Designing a minibinder for a cytidyltransferase-like protein

The target was a cytidyltransferase-like domain-containing protein from Bacillaceae, possibly a single domain of it.

Target sequence: MNSKLVTVNSLVDIVKEQKKKQHNIILAGGCFDFFHPGHLDYLREAKLLNGVVIVGVNSDQSFTKVKGKPPLFTFMDRVSILSALEYVDYVVKIDEFNLADMIEKIKPNYFVKGIDYKGKLIPEHRTAHIVGTKVLCLGKRKRFSSTELKNTLKY

Starting binder sequence: MRDLISKLTDEQYFAFVDYYNKRSDEPEMEHLREEGSYDGLSDAEFDYIFKEFLEENGIKLEQ

The two are predicted to dock like this:
């Protein structure tokens, strides 16, 4: 019921205050459509970096551009699920294909992706390098996939 | 060489991202990989593939 969703402008102010308190700023990205335990592992590990965990969640439109299909759960459904998690401090909407602009705006200490991205160059690497953000791949080796789960249910 | 990726145009960088990921999957690149990196990108592999990409595309970057 209580949403952790914030606007970009509010988030910028929150991040400035948290940095003054010397807290780490952690930006985690994802579509988070069919939520599964792998997502939970990923967010728990992000919280273990000891800081404020901000989750960038694709809008329905940006999700569709990235995945080629509309999401199973709407943006607000996905926000509601993430807002219920103790590991998530804030949620922000991502309308772009990737999180490079958000990294530039808040300059997080860490930008985190799931473990499946380990060894992969991603669009955000360039911006992260420029602003001094460290990129980490977190979570356990893939046991679940939103796409595979949806296919198993023949969606 | 990672500093130099900031000098690529957006089109060049997105092309490099695609090139890197395809090239890095090839078995001959395995010996350049290093474990222990949190994102899994080794400097040796990155530098090799980036130099190859620049040469193949005729891209010259100022230092």
């Amino acid at each position: 019921m209580n949403s952790k969703l914030v606007t970009v402008n509010s988030l910028v102010d929150i991040v400035k205050e948290q940095k003054k308190k010397q807290h780490n700023i952690i930006l985690a990205g994802g579509c988070f459509d069919f939520f599964h335990p792998g997502h939970l592992d990923y967010l728990r590990e992000a919280k273990l970096l000891n800081g404020v965990v901000i989750v960038g969640v694709n809008s329905d439109q940006s999700f569709t551009k990235v995945k080629g299909k509309p999401p199973l759960f709407t943006f607000m459904d996905r926000v509601s699920i993430l807002s219920a998690l103790e590991y998530v401090d804030y949620v922000v909407k991502i309308d772009e294909f990737n999180l490079a602009d958000m990294i530039e705006k808040i300059k997080p200490n860490y930008f985190v992706k799931g473990i499946d991205y380990k060894g992969k160059l991603i669009p955000e690497h360039r911006t992260a390098h420029i602003v001094g953000t460290k990129v980490l791949c977190l979570g356990k080796r893939k046991r679940f996939s939103s796409t595979e789960l949806k296919n198993t249910l023949k969606y | 060489m990672r500093d130099l990726i900031s000098k690529l145009t957006d089109e060049q960088y997105f092309a490099f991202v695609d090139y890197y990921n395809k090239r890095s999957d090839e078995p001959e690149m395995e010996h350049l990989r290093e474990e222990g990196s949190y994102d899994g990108l080794s400097d040796a592999e990155f530098d090799y593939i980036f130099k190859e990409f620049l040469e193949e595309n005729g891209i010259k970057l100022e230092q």

All the structures and outcomes here were computed, and none was measured in an experiment.

The first round made two swaps in the binder's loops, L8Y and L41Q. The predicted outcome was a much less stable complex. Position 8 kept its backbone hydrogen bond to the target's R126. L41 had rested against the target's G119, K120 and H125, whereas glutamine packed only on G119 and hydrogen bonded to the K120 backbone. The binder also lost a salt bridge from D25 to the target's K120, and a backbone hydrogen bond from Y38 to the target's C137. Giving up nonpolar packing may have unsettled the loop, and the starting design remained the current lead.

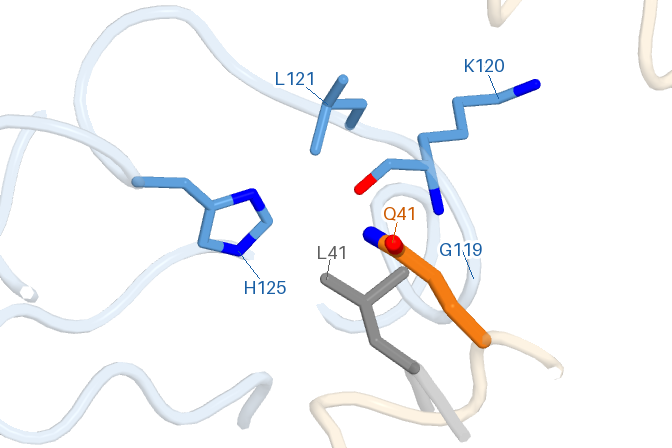
L41Q beside the target's G119, K120, L121 and H125, with the old side chain gray, the new one orange and target residues blue. Only one of the repeated predictions is pictured each time, with dashes for its possible hydrogen bonds; a bond that most other predictions lack is treated as absent in the text.

Round two tried V17I and Y38D. According to the prediction, they made the binder better at holding the target. In the binder's second helix, valine had touched the target's L121 and I122, and the larger isoleucine met L121 and P123. In the loop, aspartate kept tyrosine's contacts with the target's strand residues K134, L136 and C137, and added a salt bridge to K134. Fuller packing and the charge pair could each have helped. Both swaps were carried into the current lead.

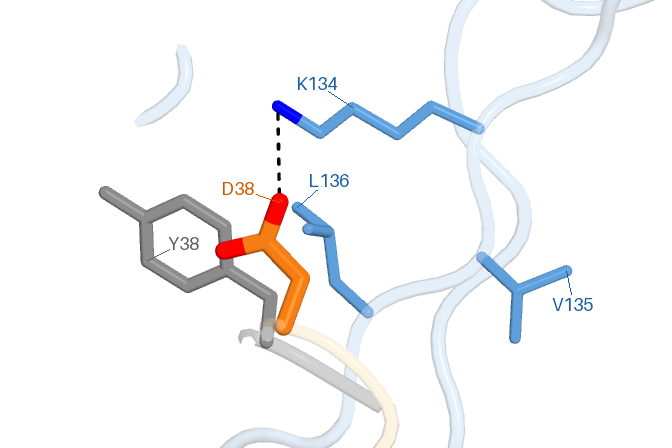
Y38D beside the target's K134, V135 and L136.

With D3M and L8E in round three, predicted affinity fell. D3, in the binder's first helix, had hydrogen bonded to the target's H129, which methionine only grazed. Position 8 lost its backbone bond to the target's R126, and the binder's I5 came off that arginine too. Glutamate formed no salt bridge there, so a nearby opposite charge was evidently not enough. Neither swap was kept.

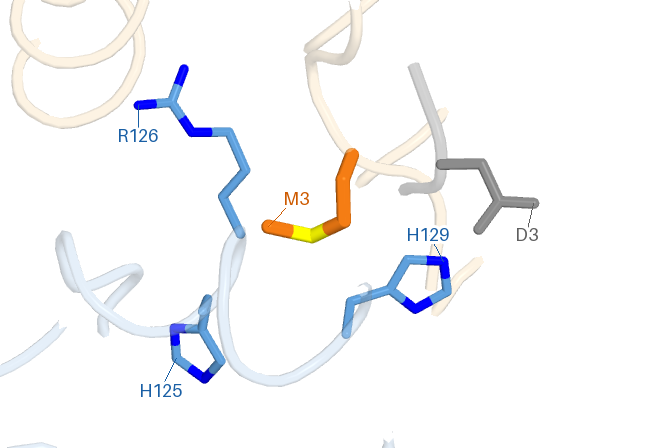
D3M near the target's H125, R126 and H129, with the old binder laid onto the new pose.

Round four brought L8I and D39Q. Relative to the current lead, this was predicted to be a roughly equivalent binder. Isoleucine preserved the backbone bond to the target's R126. Glutamine gave up D39's hydrogen bonds to the target's G119 and H125 and its packing on V135. New contacts from the binder's R2 and I17 may have compensated, but the contacts did not really explain so little change. The lead stood.

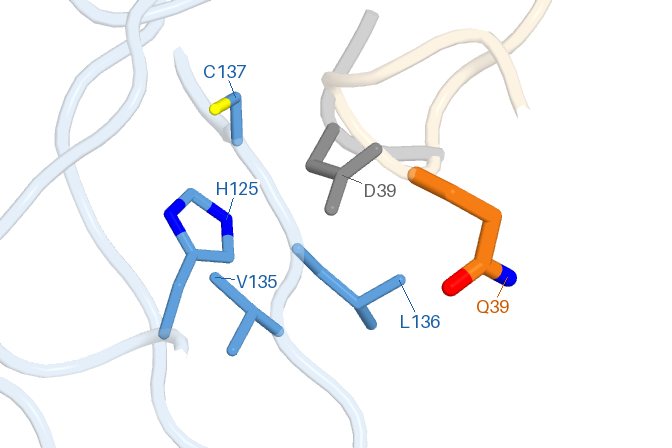
D39Q near the target's H125, V135, L136 and C137.

After R2V and S6Q in round five, the binder was expected to hold on about as tightly as the current lead. Valine settled against the target's H129, which arginine had hardly reached, and glutamine added the target's R126 to serine's contact with I130. Extra contact along the first helix seemed to buy little, and the swaps were left behind.

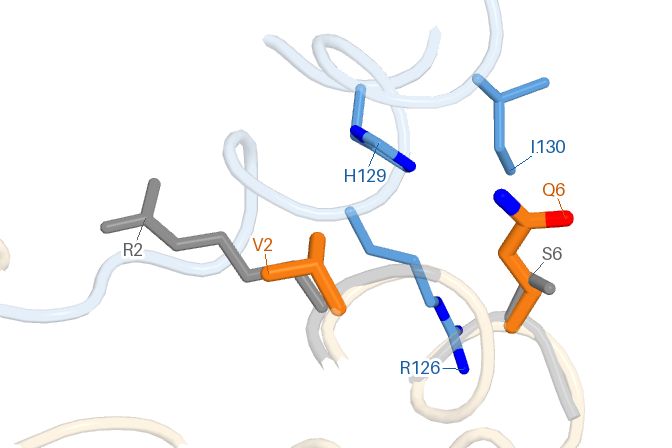
S6Q and R2V near the target's R126, H129 and I130.

Round six combined D3K, Y13F, F14D and I17V, and the computed result was a destabilized complex. Lysine traded the hydrogen bond to the target's H129 for packing. Phenylalanine kept Y13's packing on the target's P123 and R126, but lacked the hydroxyl for hydrogen bonding to the backbone of I122 and R126. Positions 14 and 17 both let go of the target's P123. Stripping nonpolar cover from that proline was a plausible cost, and the lead stayed.

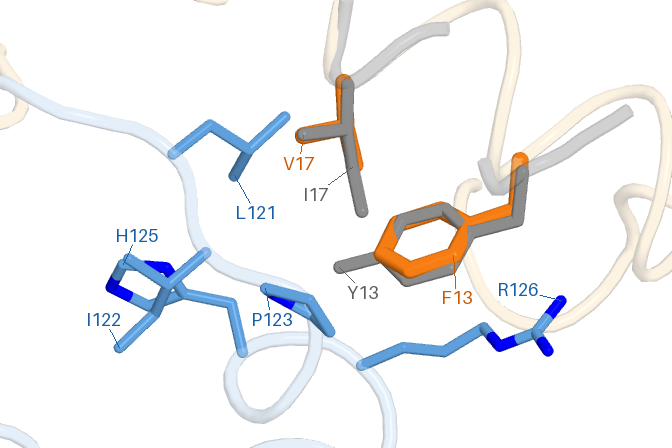
Y13F and I17V with the target's L121, I122, P123, H125 and R126.

Round seven paired Y13F with I17L, which the prediction said made the binder worse at holding the target. Position 13 again lost its hydrogen bonds. Leucine touched the target's I122 as well as L121 and P123, yet the binder's D3 and L8 lost their hydrogen bonds to the target's H129 and R126. Leucine's different branching may have altered how the helices sat. The pair was dropped.

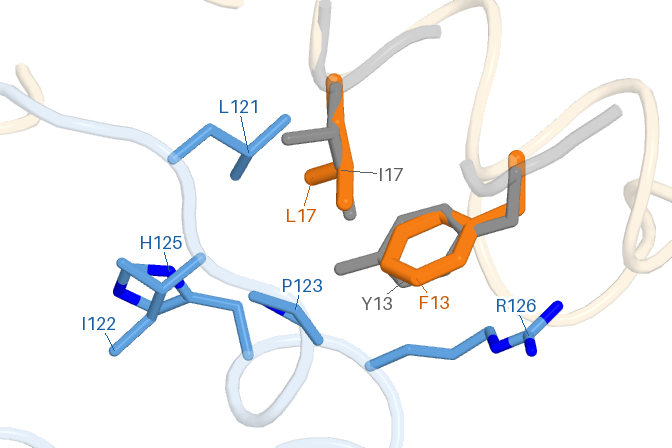
Y13F and I17L with the target's L121, I122, P123, H125 and R126.

With R2L and Y20Q in round eight, predicted affinity dropped sharply. Leucine made no lasting contact, though R2 had contributed little. Y20, in the second helix, had lain against the target's L121, while glutamine bonded to that residue's backbone and leaned on K120. The whole binder shifted, and its first helix lost its earlier contacts with the target's H129 and I130. A polar amide was probably a poor substitute for a ring against leucine, and the lead held.

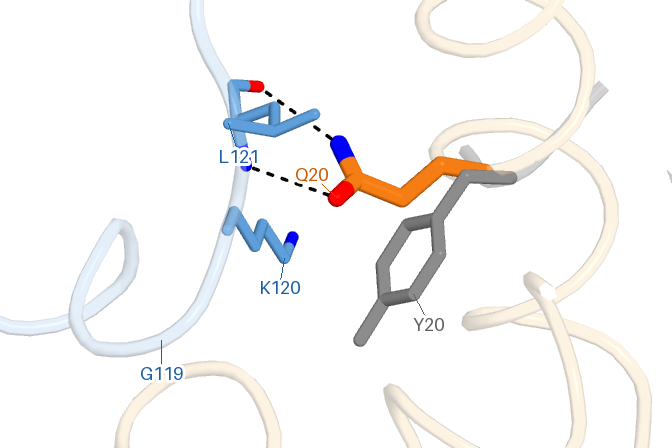
Y20Q near the target's G119, K120 and L121, with the old binder laid onto the new pose.

Round nine introduced I5V, Y13I, F16R and I17L. Compared with the current lead, this was predicted to be a far poorer binder, and it was set aside. No reliable binding arrangement emerged, so new contacts could not be read. The swaps had removed the rings that covered the target's P123 and L121 from positions 13 and 16, and put a charge in place of the latter, which may have been too much for that nonpolar patch.

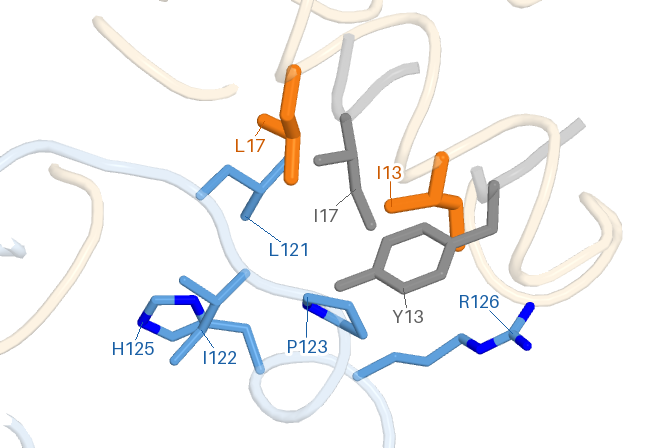
Y13I and I17L laid onto the earlier pose, beside the target's L121, I122, P123, H125 and R126.

After Y13Q, I17T, D38F and L41R in round ten, the binder was expected to hold on far more loosely than the current lead. Again it could not be placed with confidence. Polar or charged side chains had replaced three that packed on the target, and the aspartate partner of the target's K134 was gone. Any of these could have mattered, and none was kept.

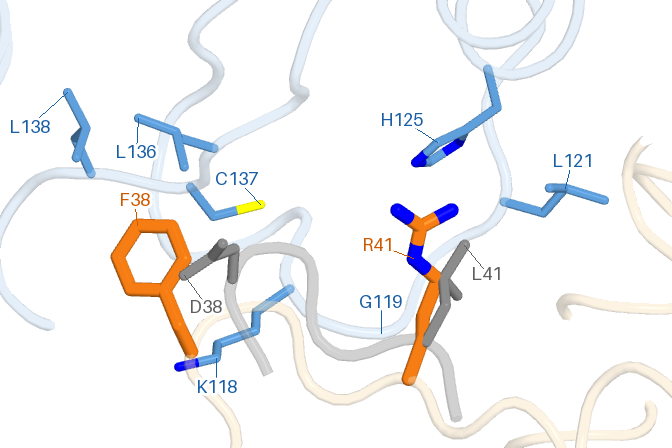
D38F and L41R laid onto the earlier pose, near the target's K118, G119, L121, H125, L136 and C137.

Round eleven tested R2L, D3E, I17F and L41F. The modelled effect was to destabilize the complex. Leucine reached the target's H129 while glutamate lost it. Both phenylalanines touched more than their predecessors, F17 adding the target's I122 and F41 adding K120 and L121. However, the binder's S6, Y13 and D38 each lost a contact, suggesting that the extra bulk disturbed the fit elsewhere. The lead was unchanged.

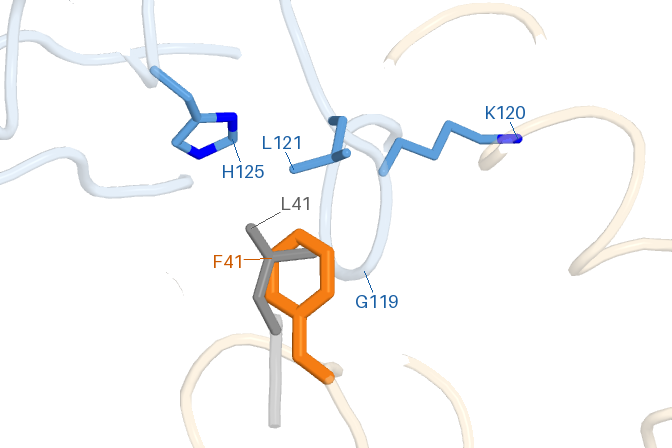
L41F with the target's G119, K120, L121 and H125.

Round twelve made D3H, S6A, Y13F and K60E. By the prediction, the binder was about as good as before at holding the target. Histidine packed against the target's H129 in place of a hydrogen bond, alanine still met I130, and position 60 stayed out of contact. F13 kept its packing on the target's P123 and R126, hinting that the tyrosine hydroxyl was dispensable. The lead was retained.

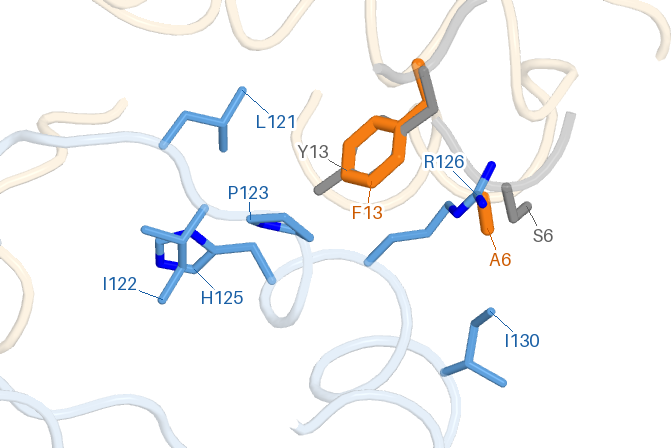
Y13F and S6A near the target's L121, I122, P123, H125, R126 and I130.

With D3L, Y20W, S24K and D39W in round thirteen, predicted affinity fell steeply. Leucine packed on the target's H129, lysine reached G119 and K120, and W20 kept L121 while bonding to the G119 backbone. W39 spread across the target's L121, H125, H129 and V135 but lost aspartate's hydrogen bonds, and the binder's D25 lost its salt bridge to the target's K120. The tryptophans may have crowded the site, and the variant was discarded.

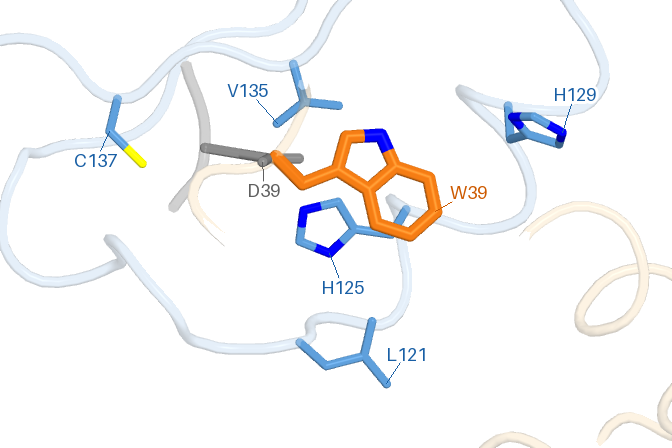
D39W with the target's L121, H125, H129, V135 and C137.

Round fourteen applied D3K, I17V, D25K and D38Y. Against the current lead, this was computed to be a poorer binder. K3 still engaged the target's H129, but valine lost the target's P123, and the swaps at 25 and 38 removed the salt bridges to the target's K120 and K134. Losing acidic partners on this lysine-rich surface probably contributed, so the lead stayed.

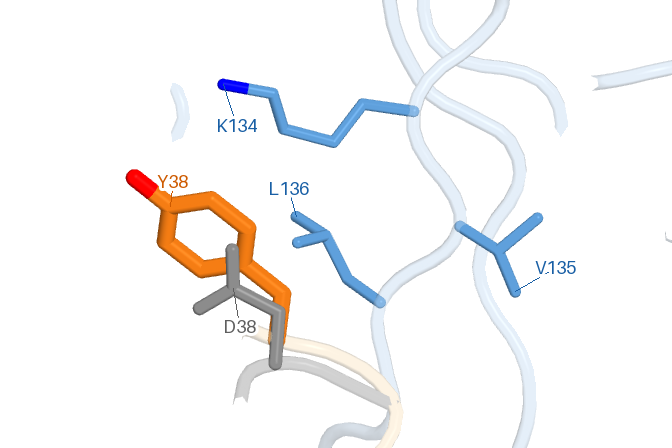
D38Y beside the target's K134, V135 and L136.

After I5V and Y13A in round fifteen, the predicted grip was much looser than the current lead's. Valine still packed on the target's R126, as isoleucine had. Alanine scarcely reached that arginine and lost the target's P123 and both backbone bonds. The missing ring was the likelier cause, since the phenylalanine variants had never fared this badly. Both swaps were rejected.

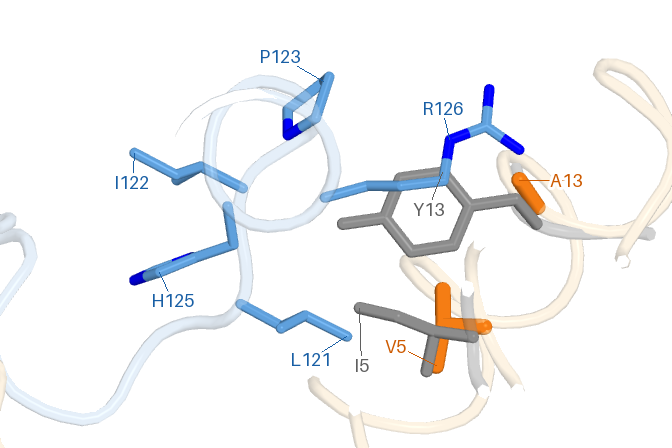
Y13A and I5V near the target's L121, I122, P123, H125 and R126.

Round sixteen tried Y13T and S24D, and the predicted outcome was a greatly destabilized complex. No trustworthy pose was found. S24 had only brushed the target's G119, so suspicion fell mainly on threonine, presumably too short to cover the target's P123 and R126 as a ring did. The lead carried on.

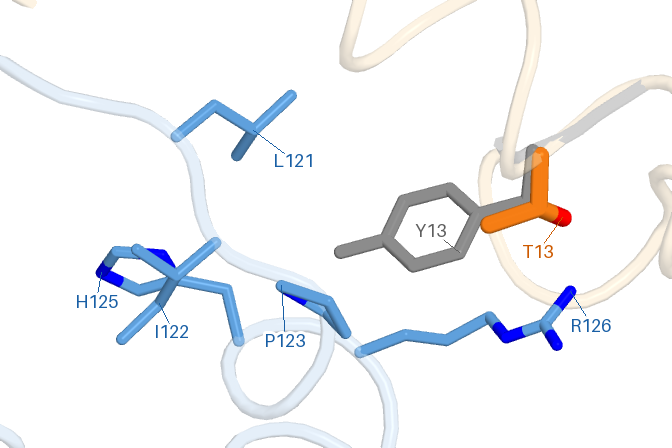
Y13T laid onto the earlier pose, beside the target's L121, I122, P123, H125 and R126.

Round seventeen combined D3H, F16I, Y20V and L41R. According to the prediction, they made the binder far worse at holding the target, and they were not kept. This variant also lacked a dependable pose. Two rings that had packed on the target's L121 were replaced by smaller side chains, and a positive charge was introduced near the target's K120. Either change might have been responsible.

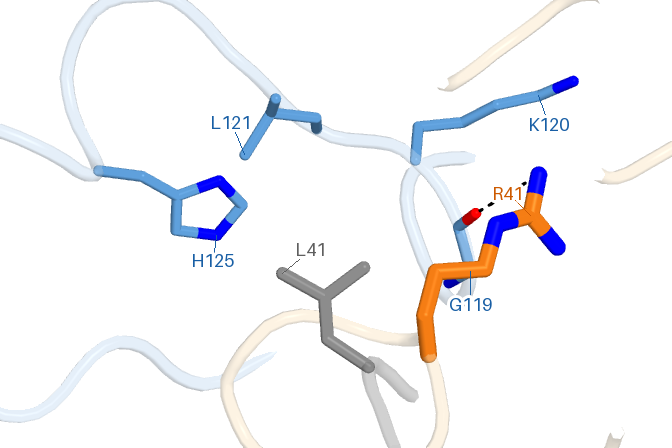
L41R near the target's G119, K120, L121 and H125.

With S6V, Y13F, R33K and E56Q in round eighteen, predicted affinity rose. Valine replaced serine against the target's I130, a natural nonpolar match. F13 kept its packing on the target's P123 and R126 without the hydrogen bonds, and the binder's D3 went from hydrogen bonding to packing on the target's H129. Positions 33 and 56 had no steady contact before or after. Valine was a plausible contributor, but no variant isolated it. All four swaps entered the current lead.

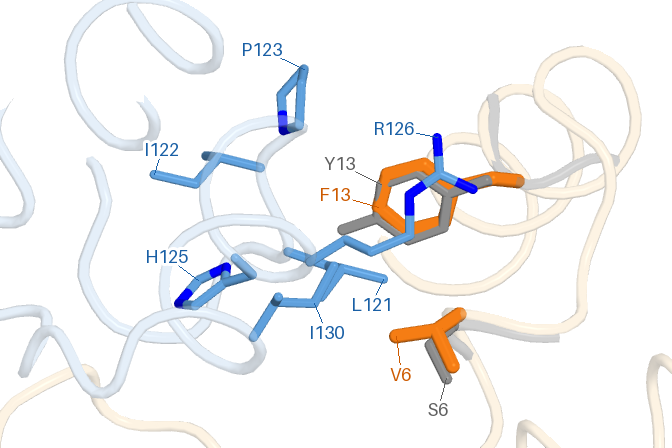
Y13F and S6V near the target's L121, I122, P123, H125, R126 and I130.

Round nineteen made I5D, I17V, S37A and D38Y. Relative to the new lead, the result was predicted to be a poorer binder. Position 5 moved from the target's R126 to I130, setting a charge against a nonpolar side chain. Valine lost the target's P123, and alanine gave up a faint contact with K118. Tyrosine kept the packing at 38 but lost the salt bridge to the target's K134 and the backbone bond to C137. These losses probably added up, and the swaps were dropped.

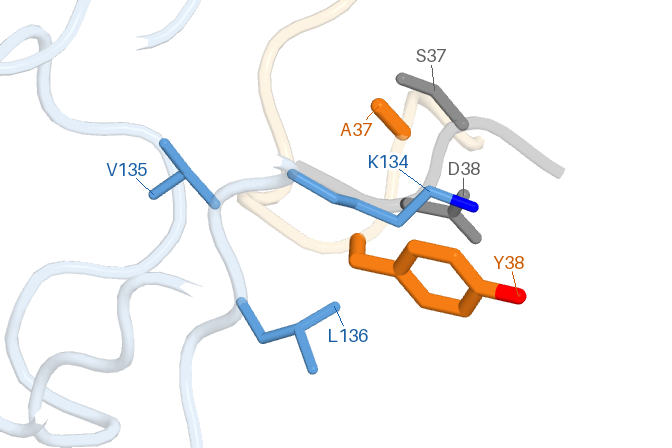
D38Y and S37A near the target's K134, V135 and L136.

The best design overall was therefore the one from round eighteen, carrying S6V, Y13F, V17I, R33K, Y38D and E56Q. It had a confidently modelled interface and was predicted to bind better than the start.

Final binder sequence: MRDLIVKLTDEQFFAFIDYYNKRSDEPEMEHLKEEGSDDGLSDAEFDYIFKEFLEQNGIKLEQ

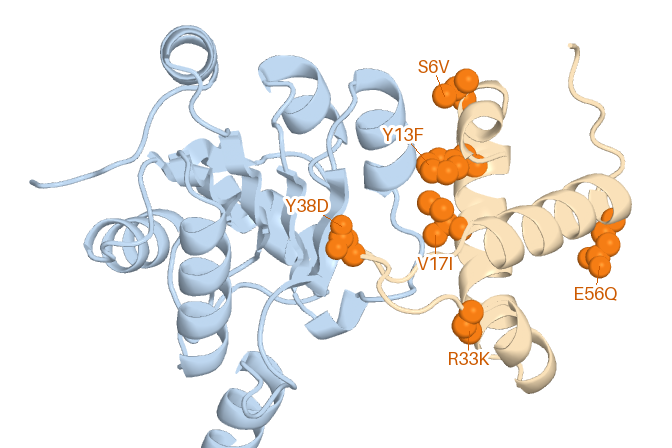
The whole final complex, with the target pale blue, the binder pale orange and side chains that differ from the start as orange spheres.

What did this target want? Above all, the predictions favored nonpolar cover for its L121 and P123, supplied by the binder's F13, F14, F16, I17, Y20 and F46. Position 13 did best with a ring, either tyrosine or phenylalanine. Every variant that replaced I17, Y20 or L41 fared worse, although other swaps always came along. The binder's first helix was more forgiving, with I5 on the target's R126, V6 on I130 and various side chains tolerated beside H129.

Around that core, the predictions favored aspartate at binder position 38, paired with the target's K134. The best design also kept D10 paired with the target's R126, and backbone hydrogen bonds from positions 8, 38 and 39 to the target's R126, C137 and G119. They argued against removing the ring at 13, putting polar or charged residues into the nonpolar patch, and adding bulk at 17, 20, 39 or 41 merely to touch more of the target.